Client: What surface of the target does this nanobody cover?

Consultant: The site is a mostly helical face of the acyl carrier protein from Eisenbacteria bacterium, where hydrophobic side chains lie among charged ones. All the structures and changes in binding here are computed, not measured.

Client: The target sequence is: MDDVLTQQVFSALAKVKPGVGEGLTAERTLESLGLDSLDTITLLFELEDQVGVSIPDEEARSARTVGDVIECIRRLKRVVAAGP

The starting nanobody is: EVQLQASGGGLVQAGGSLRLSCAASGSIRRIAIGAWYRQSPGKERELVAKSIRFETSLADSVKGRFTISNDAAKNTVDLQMNSLKPEDTAVYYCNAVVLIKGSGRLTPQDVWGQGTQVTVSS

This is the structural model for those sequences.
């Protein structure tokens, strides 16, 4: 939870939904944070800009918790770093 | 300040095709949501097509005939209209939610373009 990626995701959430507030943890569901569709799309673009990855739509659609988002991006960073 | 410029309208015979283009200008990073609406005289403006990151949606009356696409490199939202019918005659409006980078974050802004007339003759 204390790695750079986790902090990047928490920071992006706070930027997208000001006042998303206290208690951000990997266990929080995206629904419980009150993100609407625009908030969610904005979060994804913010993360792609910050991290330098492209998140496949299917993986983005299937993420349910903050932790799901973190792990999705962690996987994508490993793929980018491994190729070519 | 973000502006949307709609183009591509005109007069076409029934069965023909037109491609409408909506270009976003200004200091934007992304088009998060793109949409095309239309309004015929005496009717309320109706949603024709909407494109978001995960999916597109089309009004039932245009499914199979119209296609909406986003081009992130050009910051455009295009509406390809095929098999046009006289009932498609309307002023078409583009709408977008764009993301602007400010103060270290992306901020959404809802913007409308000017209408472009599409006339389909029988």
């Amino acid at each position: 939870m204390d790695d750079v990626l986790t902090q990047q995701v928490f920071s992006a959430l706070a930027k997208v939904k000001p006042g998303v507030g206290e208690g951000l943890t990997a266990e929080r569901t995206l629904e419980s944070l009150g993100l609407d569709s625009l908030d969610t799309i904005t979060l994804l673009f913010e993360l792609e800009d910050q991290v330098g990855v492209s998140i496949p739509d299917e993986e983005a659609r299937s993420a349910r918790t903050v932790g799901d988002v973190i792990e999705c991006i962690r996987r994508l960073k490993r793929v980018v770093a491994a190729g070519p | 300040e973000v502006q949307l410029q709609a183009s591509g309208g005109g007069l076409v015979q029934a069965g023909g095709s037109l491609r409408l283009s909506c270009a976003a200008s200004g200091s934007i990073r992304r088009i998060a949501i793109g949409a095309w609406y239309r309004q015929s005289p005496g009717k309320e403006r109706e949603l024709v097509a909407k494109s978001i990151r995960f999916e597109t949606s089309l009004a039932d009356s245009v499914k199979g005939r119209f296609t909406i696409s986003n081009d992130a490199a050009k910051n455009t939202v295009d509406l390809q209209m095929n098999s046009l019918k006289p009932e498609d005659t309307a002023v078409y409006y583009c709408n977008a939610v764009v993301l602007i980078k400010g103060s270290g974050r992306l901020t959404p802004q809802d913007v409308w373009g000017q209408g472009t007339q599409v006339t389909v003759s029988s």

I number each chain sequentially, without an antibody scheme, and every mutation is in the binder. The first step is Ala32→Gln + Val97→Ile + Leu106→Ile, across the binding loops CDR1 and CDR3. Does it compromise binding?

Consultant: The starting design has no reliable pose, so what its residues touch is unknown. Yes, predicted binding suffers. The mutant's placement is uncertain too, leaving the cause open, and the start remains the best design so far.

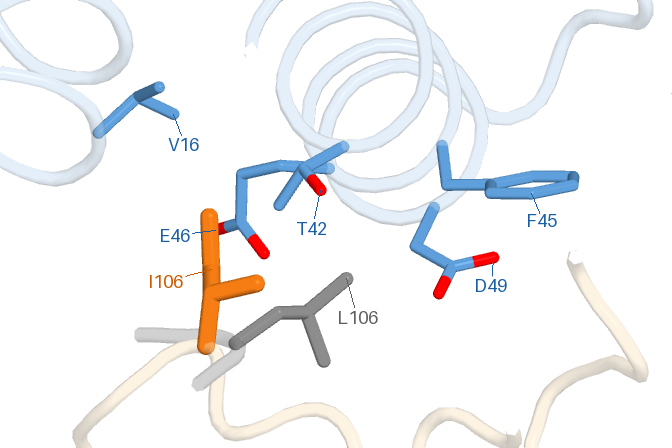
Leu106→Ile is shown with the old side chain gray, the new one orange, and target residues including Phe45 and Glu46 blue. Throughout, dashed lines are the polar contacts of just the one model drawn; the description keeps to bonds found in a majority of the models.

Client: Is the binder improved by Arg30→Lys in CDR1?

Consultant: It appears not; the prediction hardly moves. Both residues are positive, which may make them interchangeable, though no partner can be assigned.

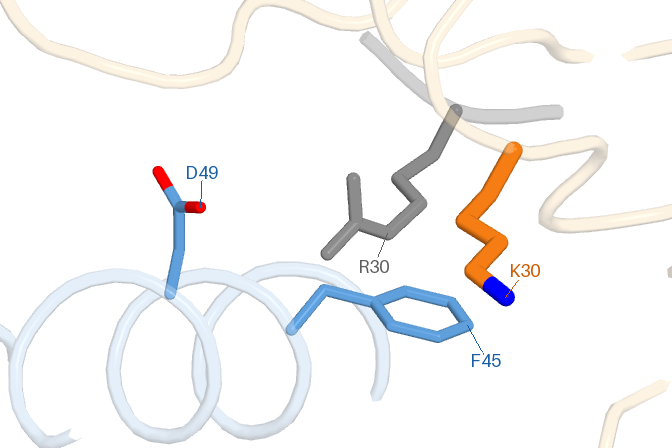
Arg30→Lys is shown with target Phe45 and Asp49.

Client: Tell me whether Arg53→Asn, in CDR2, raises binding.

Consultant: It doesn't; computed binding is flat. The pose stays unsettled, but this design seems not to depend on that charge.

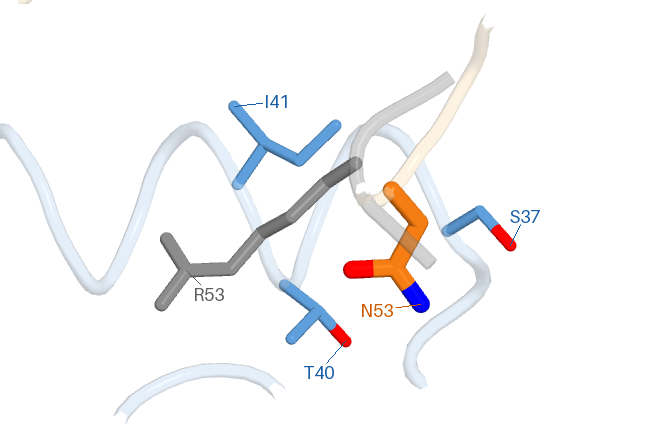
Arg53→Asn appears with target Ser37, Thr40 and Ile41, the old binder overlaid on the new pose.

Client: Is it a worse binder after Ala32→Ile in CDR1?

Consultant: No, it should bind about the same. Extra hydrophobic bulk seems tolerated, though I can't say what it meets.

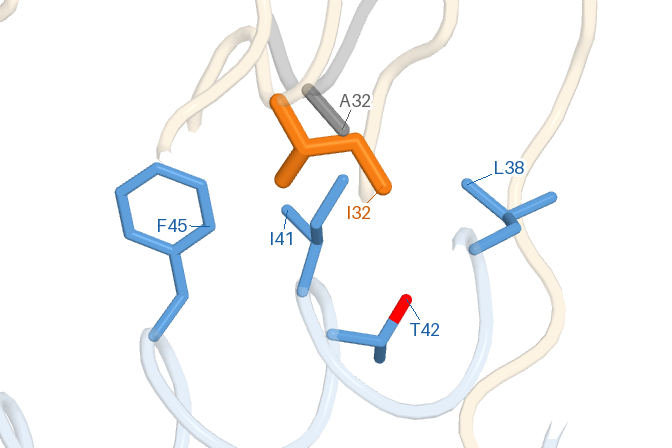
Ala32→Ile is shown with target Leu38, Ile41, Thr42 and Phe45.

Client: Does binding survive Arg30→Lys + Arg53→Pro + Leu106→Phe, one in each loop, intact?

Consultant: No, it is predicted to weaken. There are no dependable contacts to consult. Proline might constrain CDR2 awkwardly, but its effect isn't isolated.

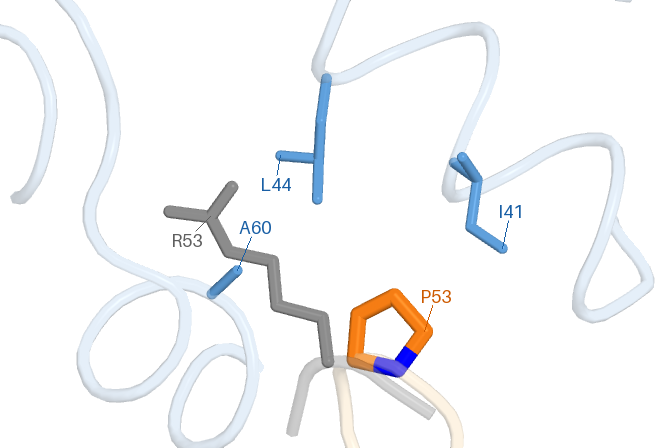
Arg53→Pro appears in an overlay with target Ile41, Leu44 and Ala60.

Client: Would you expect Ile33→Pro + Arg53→Tyr + Gly104→Arg, again spanning all three loops, to help engage the target?

Consultant: No, it should hinder engagement. Adding proline and removing glycine both restrict the backbone, a possible cause that the uncertain pose can't confirm.

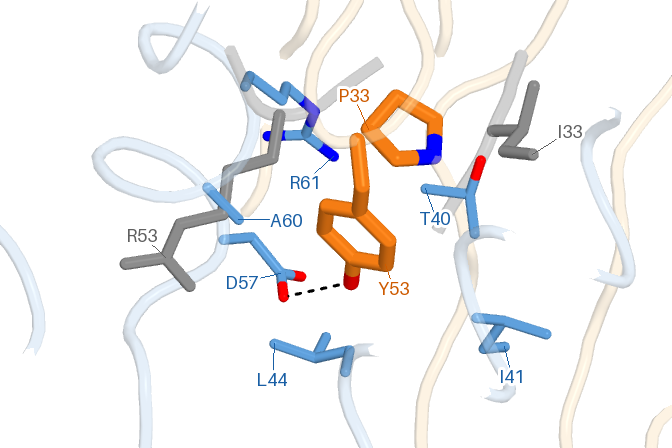
Arg53→Tyr + Ile33→Pro appears in an overlay with target residues including Ile41, Leu44 and Asp57.

Client: Does Ala32→Met + Arg53→Phe + Leu99→Pro, also one per loop, compromise binding relative to the best design so far?

Consultant: Yes, modelled binding falls. Proline at 99 might distort the beginning of CDR3, but no trustworthy contacts point to any one mutation.

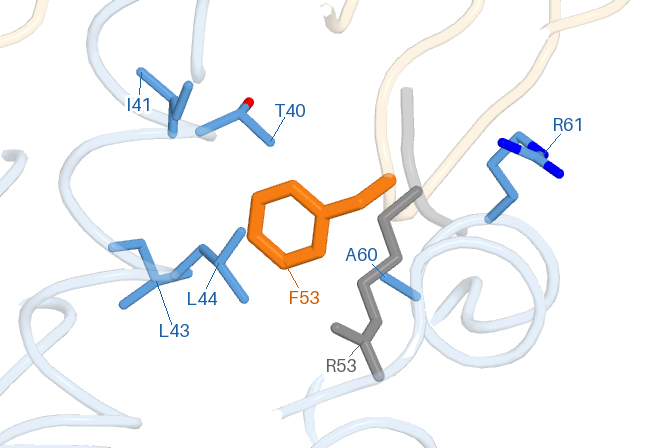
Arg53→Phe appears in an overlay with target residues including Ile41, Leu44 and Arg61.

Client: Is the binder improved by Arg53→Ile + Phe54→Val + Pro108→Val, in CDR2 and CDR3?

Consultant: It appears not; predicted binding worsens. A charge, an aromatic ring and a backbone constraint disappear together, and the pose is too doubtful to separate them.

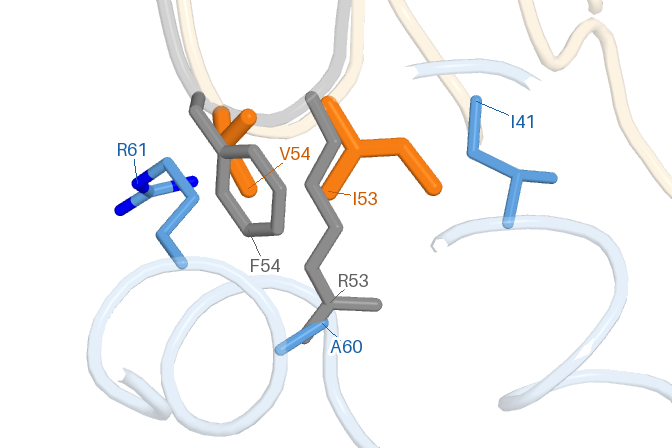
Arg53→Ile + Phe54→Val appears in an overlay with target Ile41, Ala60 and Arg61.

Client: Say whether Ala32→Gly raises binding.

Consultant: It doesn't; the prediction is level. This CDR1 methyl group probably contributes little, wherever the loop sits.

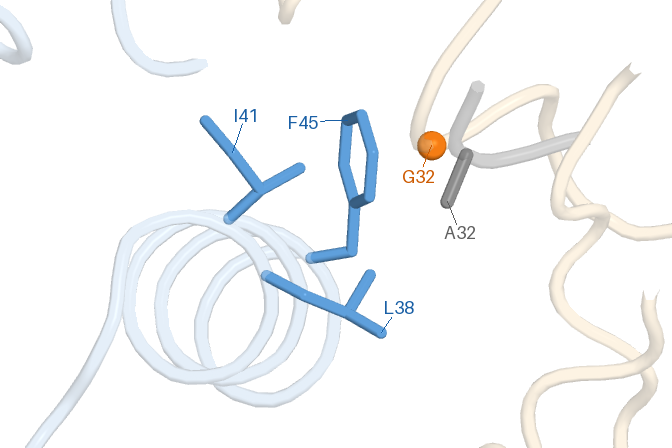
Ala32→Gly is shown with target Leu38, Ile41 and Phe45.

Client: Is it a worse binder after Gly104→Asn + Arg105→Tyr + Leu106→Phe, all in CDR3?

Consultant: No, it is expected to bind about as well. No convincing interface emerges despite the added rings, and opposing effects could be cancelling.

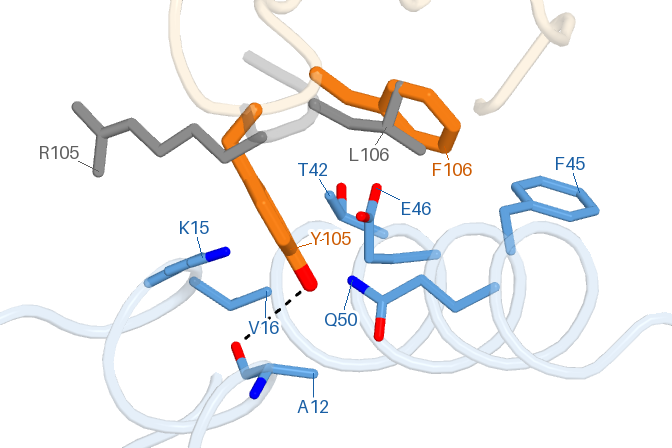
Leu106→Phe + Arg105→Tyr is shown with target residues including Lys15, Phe45 and Glu46.

Client: Does binding survive Arg53→Lys + Phe54→Asp + Leu99→Ile, in CDR2 and CDR3?

Consultant: Yes, it is predicted to stay intact. Two swaps are conservative, and the phenylalanine may matter little while the binder lacks a definite placement.

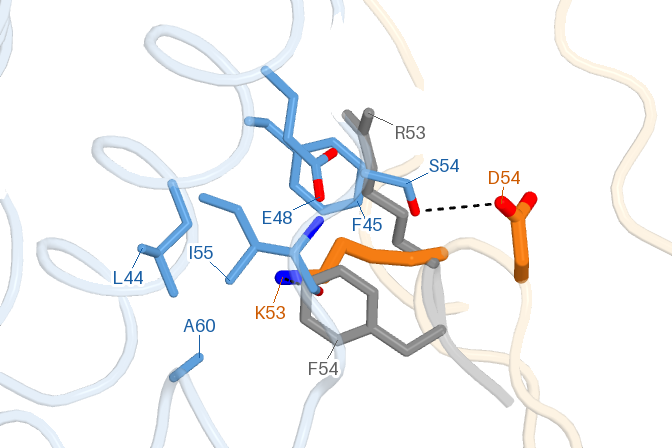
Arg53→Lys + Phe54→Asp appears in an overlay with target residues including Leu44, Phe45 and Glu48.

Client: Would you expect Ala32→Asn to help?

Consultant: No, it should hinder binding. Its contacts are unknown, but since glycine and isoleucine are both tolerated at this CDR1 position, I suspect the polar amide more than its size.

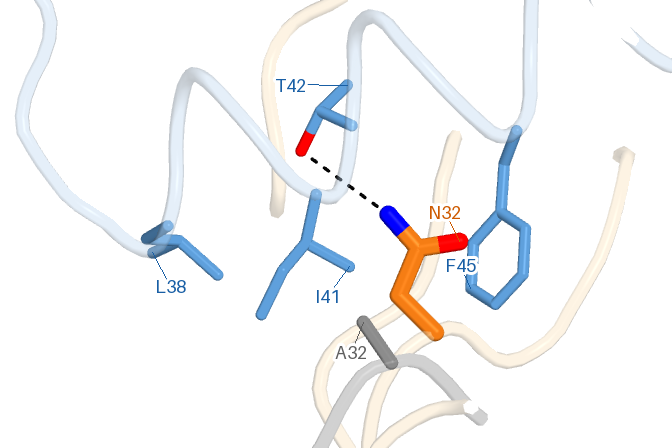
Ala32→Asn is shown with target Leu38, Ile41, Thr42 and Phe45.

Client: Does Arg29→Lys in CDR1 compromise binding?

Consultant: No, its prediction matches the best design so far. Keeping the charge may suffice, although the pose remains unresolved.

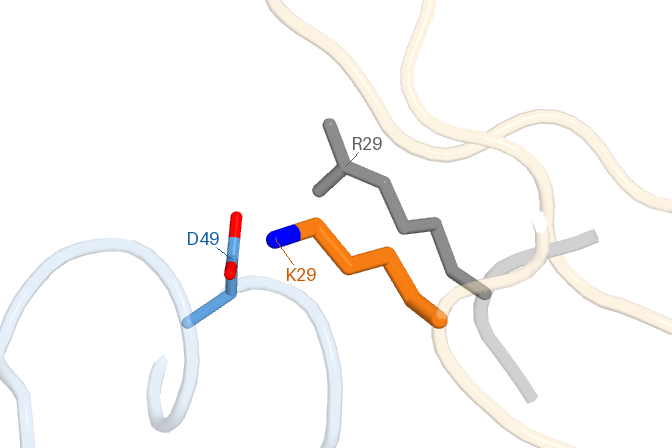
Arg29→Lys is shown with target Asp49.

Client: Is the binder improved by Phe54→Leu + Leu99→Ser + Arg105→Tyr, in CDR2 and CDR3?

Consultant: Apparently not; computed binding worsens. Serine removes hydrophobic surface at 99, which might matter, but without credible contacts the blame can't be assigned.

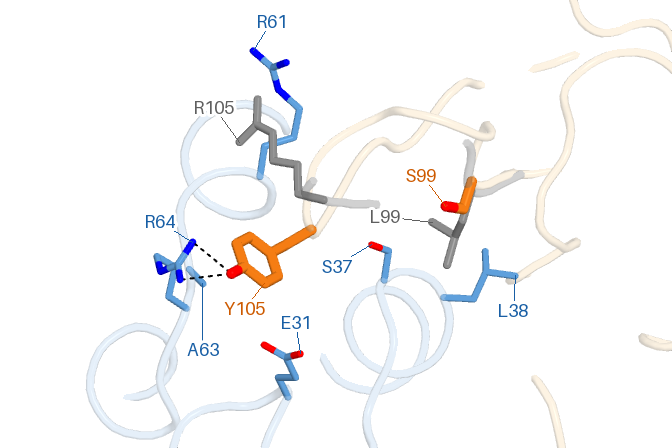
Arg105→Tyr + Leu99→Ser appears in an overlay with target residues including Leu38, Arg61 and Arg64.

Client: Tell me whether Ala32→Thr + Ile33→Leu + Phe54→Asp, in CDR1 and CDR2, raises binding.

Consultant: It doesn't; it lowers predicted binding. That would fit a dislike of polar groups at 32, though three residues change and the placement is uncertain.

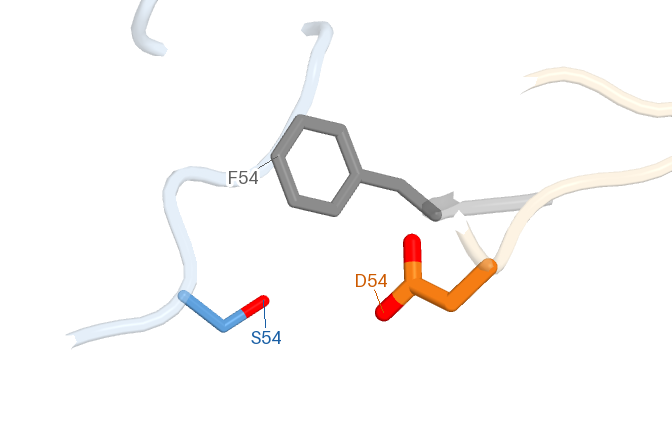
Phe54→Asp appears in an overlay with target Ser54.

Client: Is it a worse binder after Leu106→Phe alone?

Consultant: No, it should bind about the same. CDR3 seems to tolerate the ring, with no identifiable partner. Nothing has been carried forward, so the start is still the best design so far.

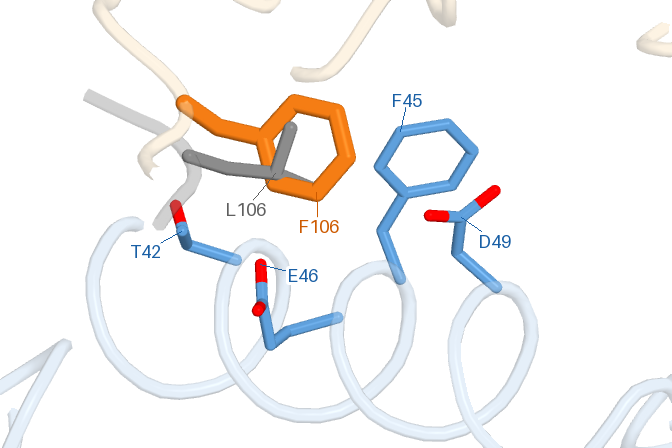
Leu106→Phe is shown with target Thr42, Phe45, Glu46 and Asp49.

Client: Ile52 in CDR2 likewise has no assignable contacts. Does binding survive Ile52→Asp intact?

Consultant: Yes, and it is predicted to improve greatly, so Asp52 is kept. The binder now has a credible pose, with Asp52 resting against target Ile41. That contact hardly explains the gain, since a carboxylate is no natural partner for a hydrocarbon side chain. Perhaps aspartate favors a CDR2 shape that lets its neighbors fit the target.

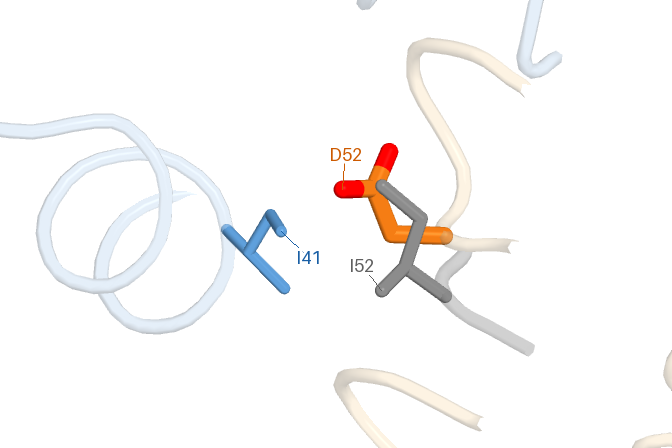
Ile52→Asp is shown with target Ile41.

Client: On that design, consider Asp52→Ser + Arg105→Met + Leu106→Val. Asp52 touches target Ile41. In CDR3, Arg105 leans on target Lys15, while Leu106 lies against target Phe45 and Glu46, with a backbone hydrogen bond to the latter. Would you expect this to help?

Consultant: No, it should hinder engagement, so it is dropped. Ser52 only grazes Ile41, and Met105 finds no consistent partner. Val106 contacts target Lys15, Val16, Thr42 and Glu46, but loses Phe45 and the hydrogen bond.

Elsewhere, binder Arg29 gains a salt bridge to target Glu46 as binder Lys101 loses its own, and binder Gly104 loses its backbone hydrogen bond to Lys15. A less securely anchored CDR3 may explain the decline, but so might losing Asp52.

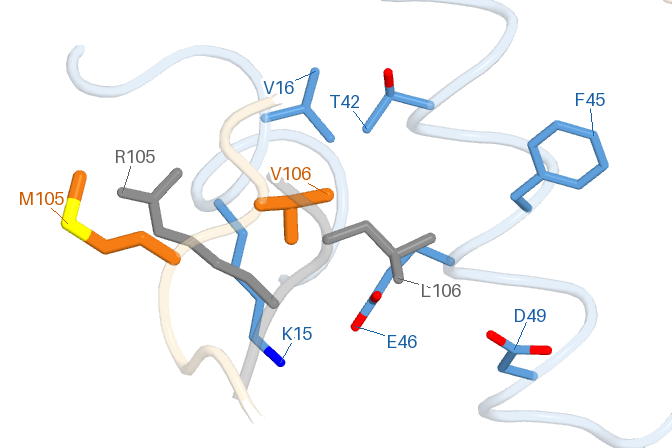
Leu106→Val + Arg105→Met is shown with target residues including Lys15, Val16, Phe45 and Glu46.

Client: Take Ile28→Val + Phe54→Leu + Lys101→Arg. Ile28 in CDR1 has no lasting target contact. Phe54 in CDR2 sits against target Thr40, Ile41, Leu44, Ala60 and Arg61, with a backbone hydrogen bond to Arg61. Lys101 in CDR3 pairs with target Glu46. Does this compromise binding relative to the best design so far?

Consultant: No, it's a predicted improvement, and all three mutations are kept. Val28 still has no regular partner. Leu54 retains the packing except at Leu44, which binder Arg53 now covers. The backbone hydrogen bonds from binder positions 54 and 106 are lost, while Arg101 forms salt bridges with both target Glu46 and Asp49.

Arginine's broad charged tip plausibly suits this pair of acids, and the smaller leucine may make room for Arg53. No mutation is isolated here, so none can take the credit.

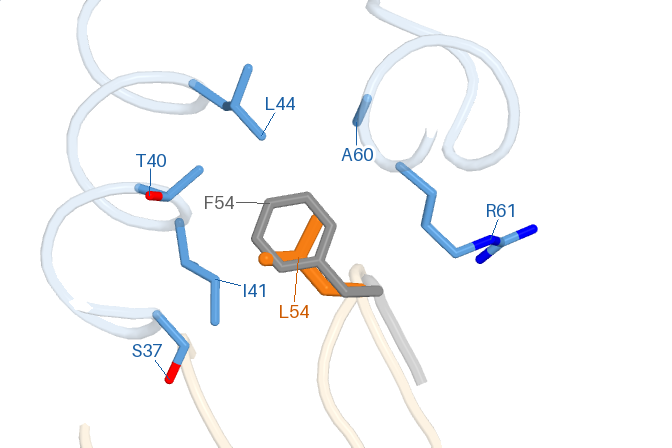
Phe54→Leu is shown with target residues including Thr40, Ile41, Leu44, Ala60 and Arg61.

Client: Which design is best overall?

Consultant: The one carrying Ile28→Val + Ile52→Asp + Phe54→Leu + Lys101→Arg. It is predicted to bind far better than the start, with moderate confidence in its interface. Its sequence is: EVQLQASGGGLVQAGGSLRLSCAASGSVRRIAIGAWYRQSPGKERELVAKSDRLETSLADSVKGRFTISNDAAKNTVDLQMNSLKPEDTAVYYCNAVVLIRGSGRLTPQDVWGQGTQVTVSS

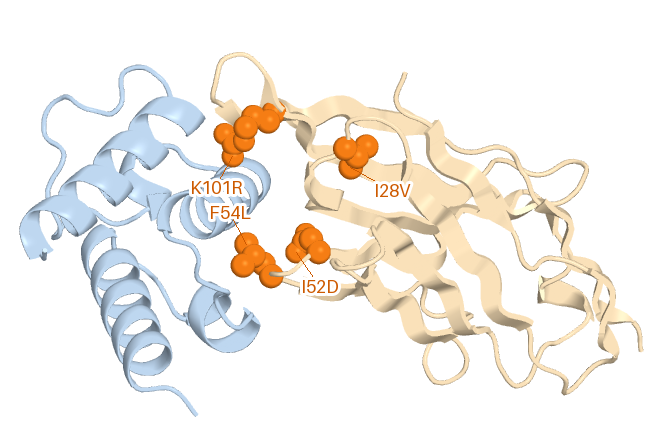
The whole final complex shows the target in pale blue, the binder in pale orange, and side chains that differ from the start as orange spheres.

Client: What does this target want from a binder?

Consultant: The predictions favor aspartate at binder position 52, the only mutation that helps on its own, together with hydrophobic cover for the helical face. Binder Ile33, Val97 and Pro108 gather on target Leu38. Binder Leu99 and Leu106 share target Phe45, and binder Leu54 fits against target Thr40, Ile41, Ala60 and Arg61.

They also favor positive side chains facing the target's acids. Binder Arg29 and Arg30 pair with Asp49, Arg101 with Glu46 and Asp49, and Arg53 with Glu48 and Asp57. Arg53 also packs against target Ile41, Leu44 and Phe45, while binder Gly104 and Arg105 hold target Lys15. These roles are read from the final model, and swaps tolerated without a settled pose may not be harmless in this one.

The predictions argue against asparagine at 32 and against changing 52, 105 and 106 together to serine, methionine and valine. New prolines in the loops also look unfavorable, though they only ever appear alongside other mutations.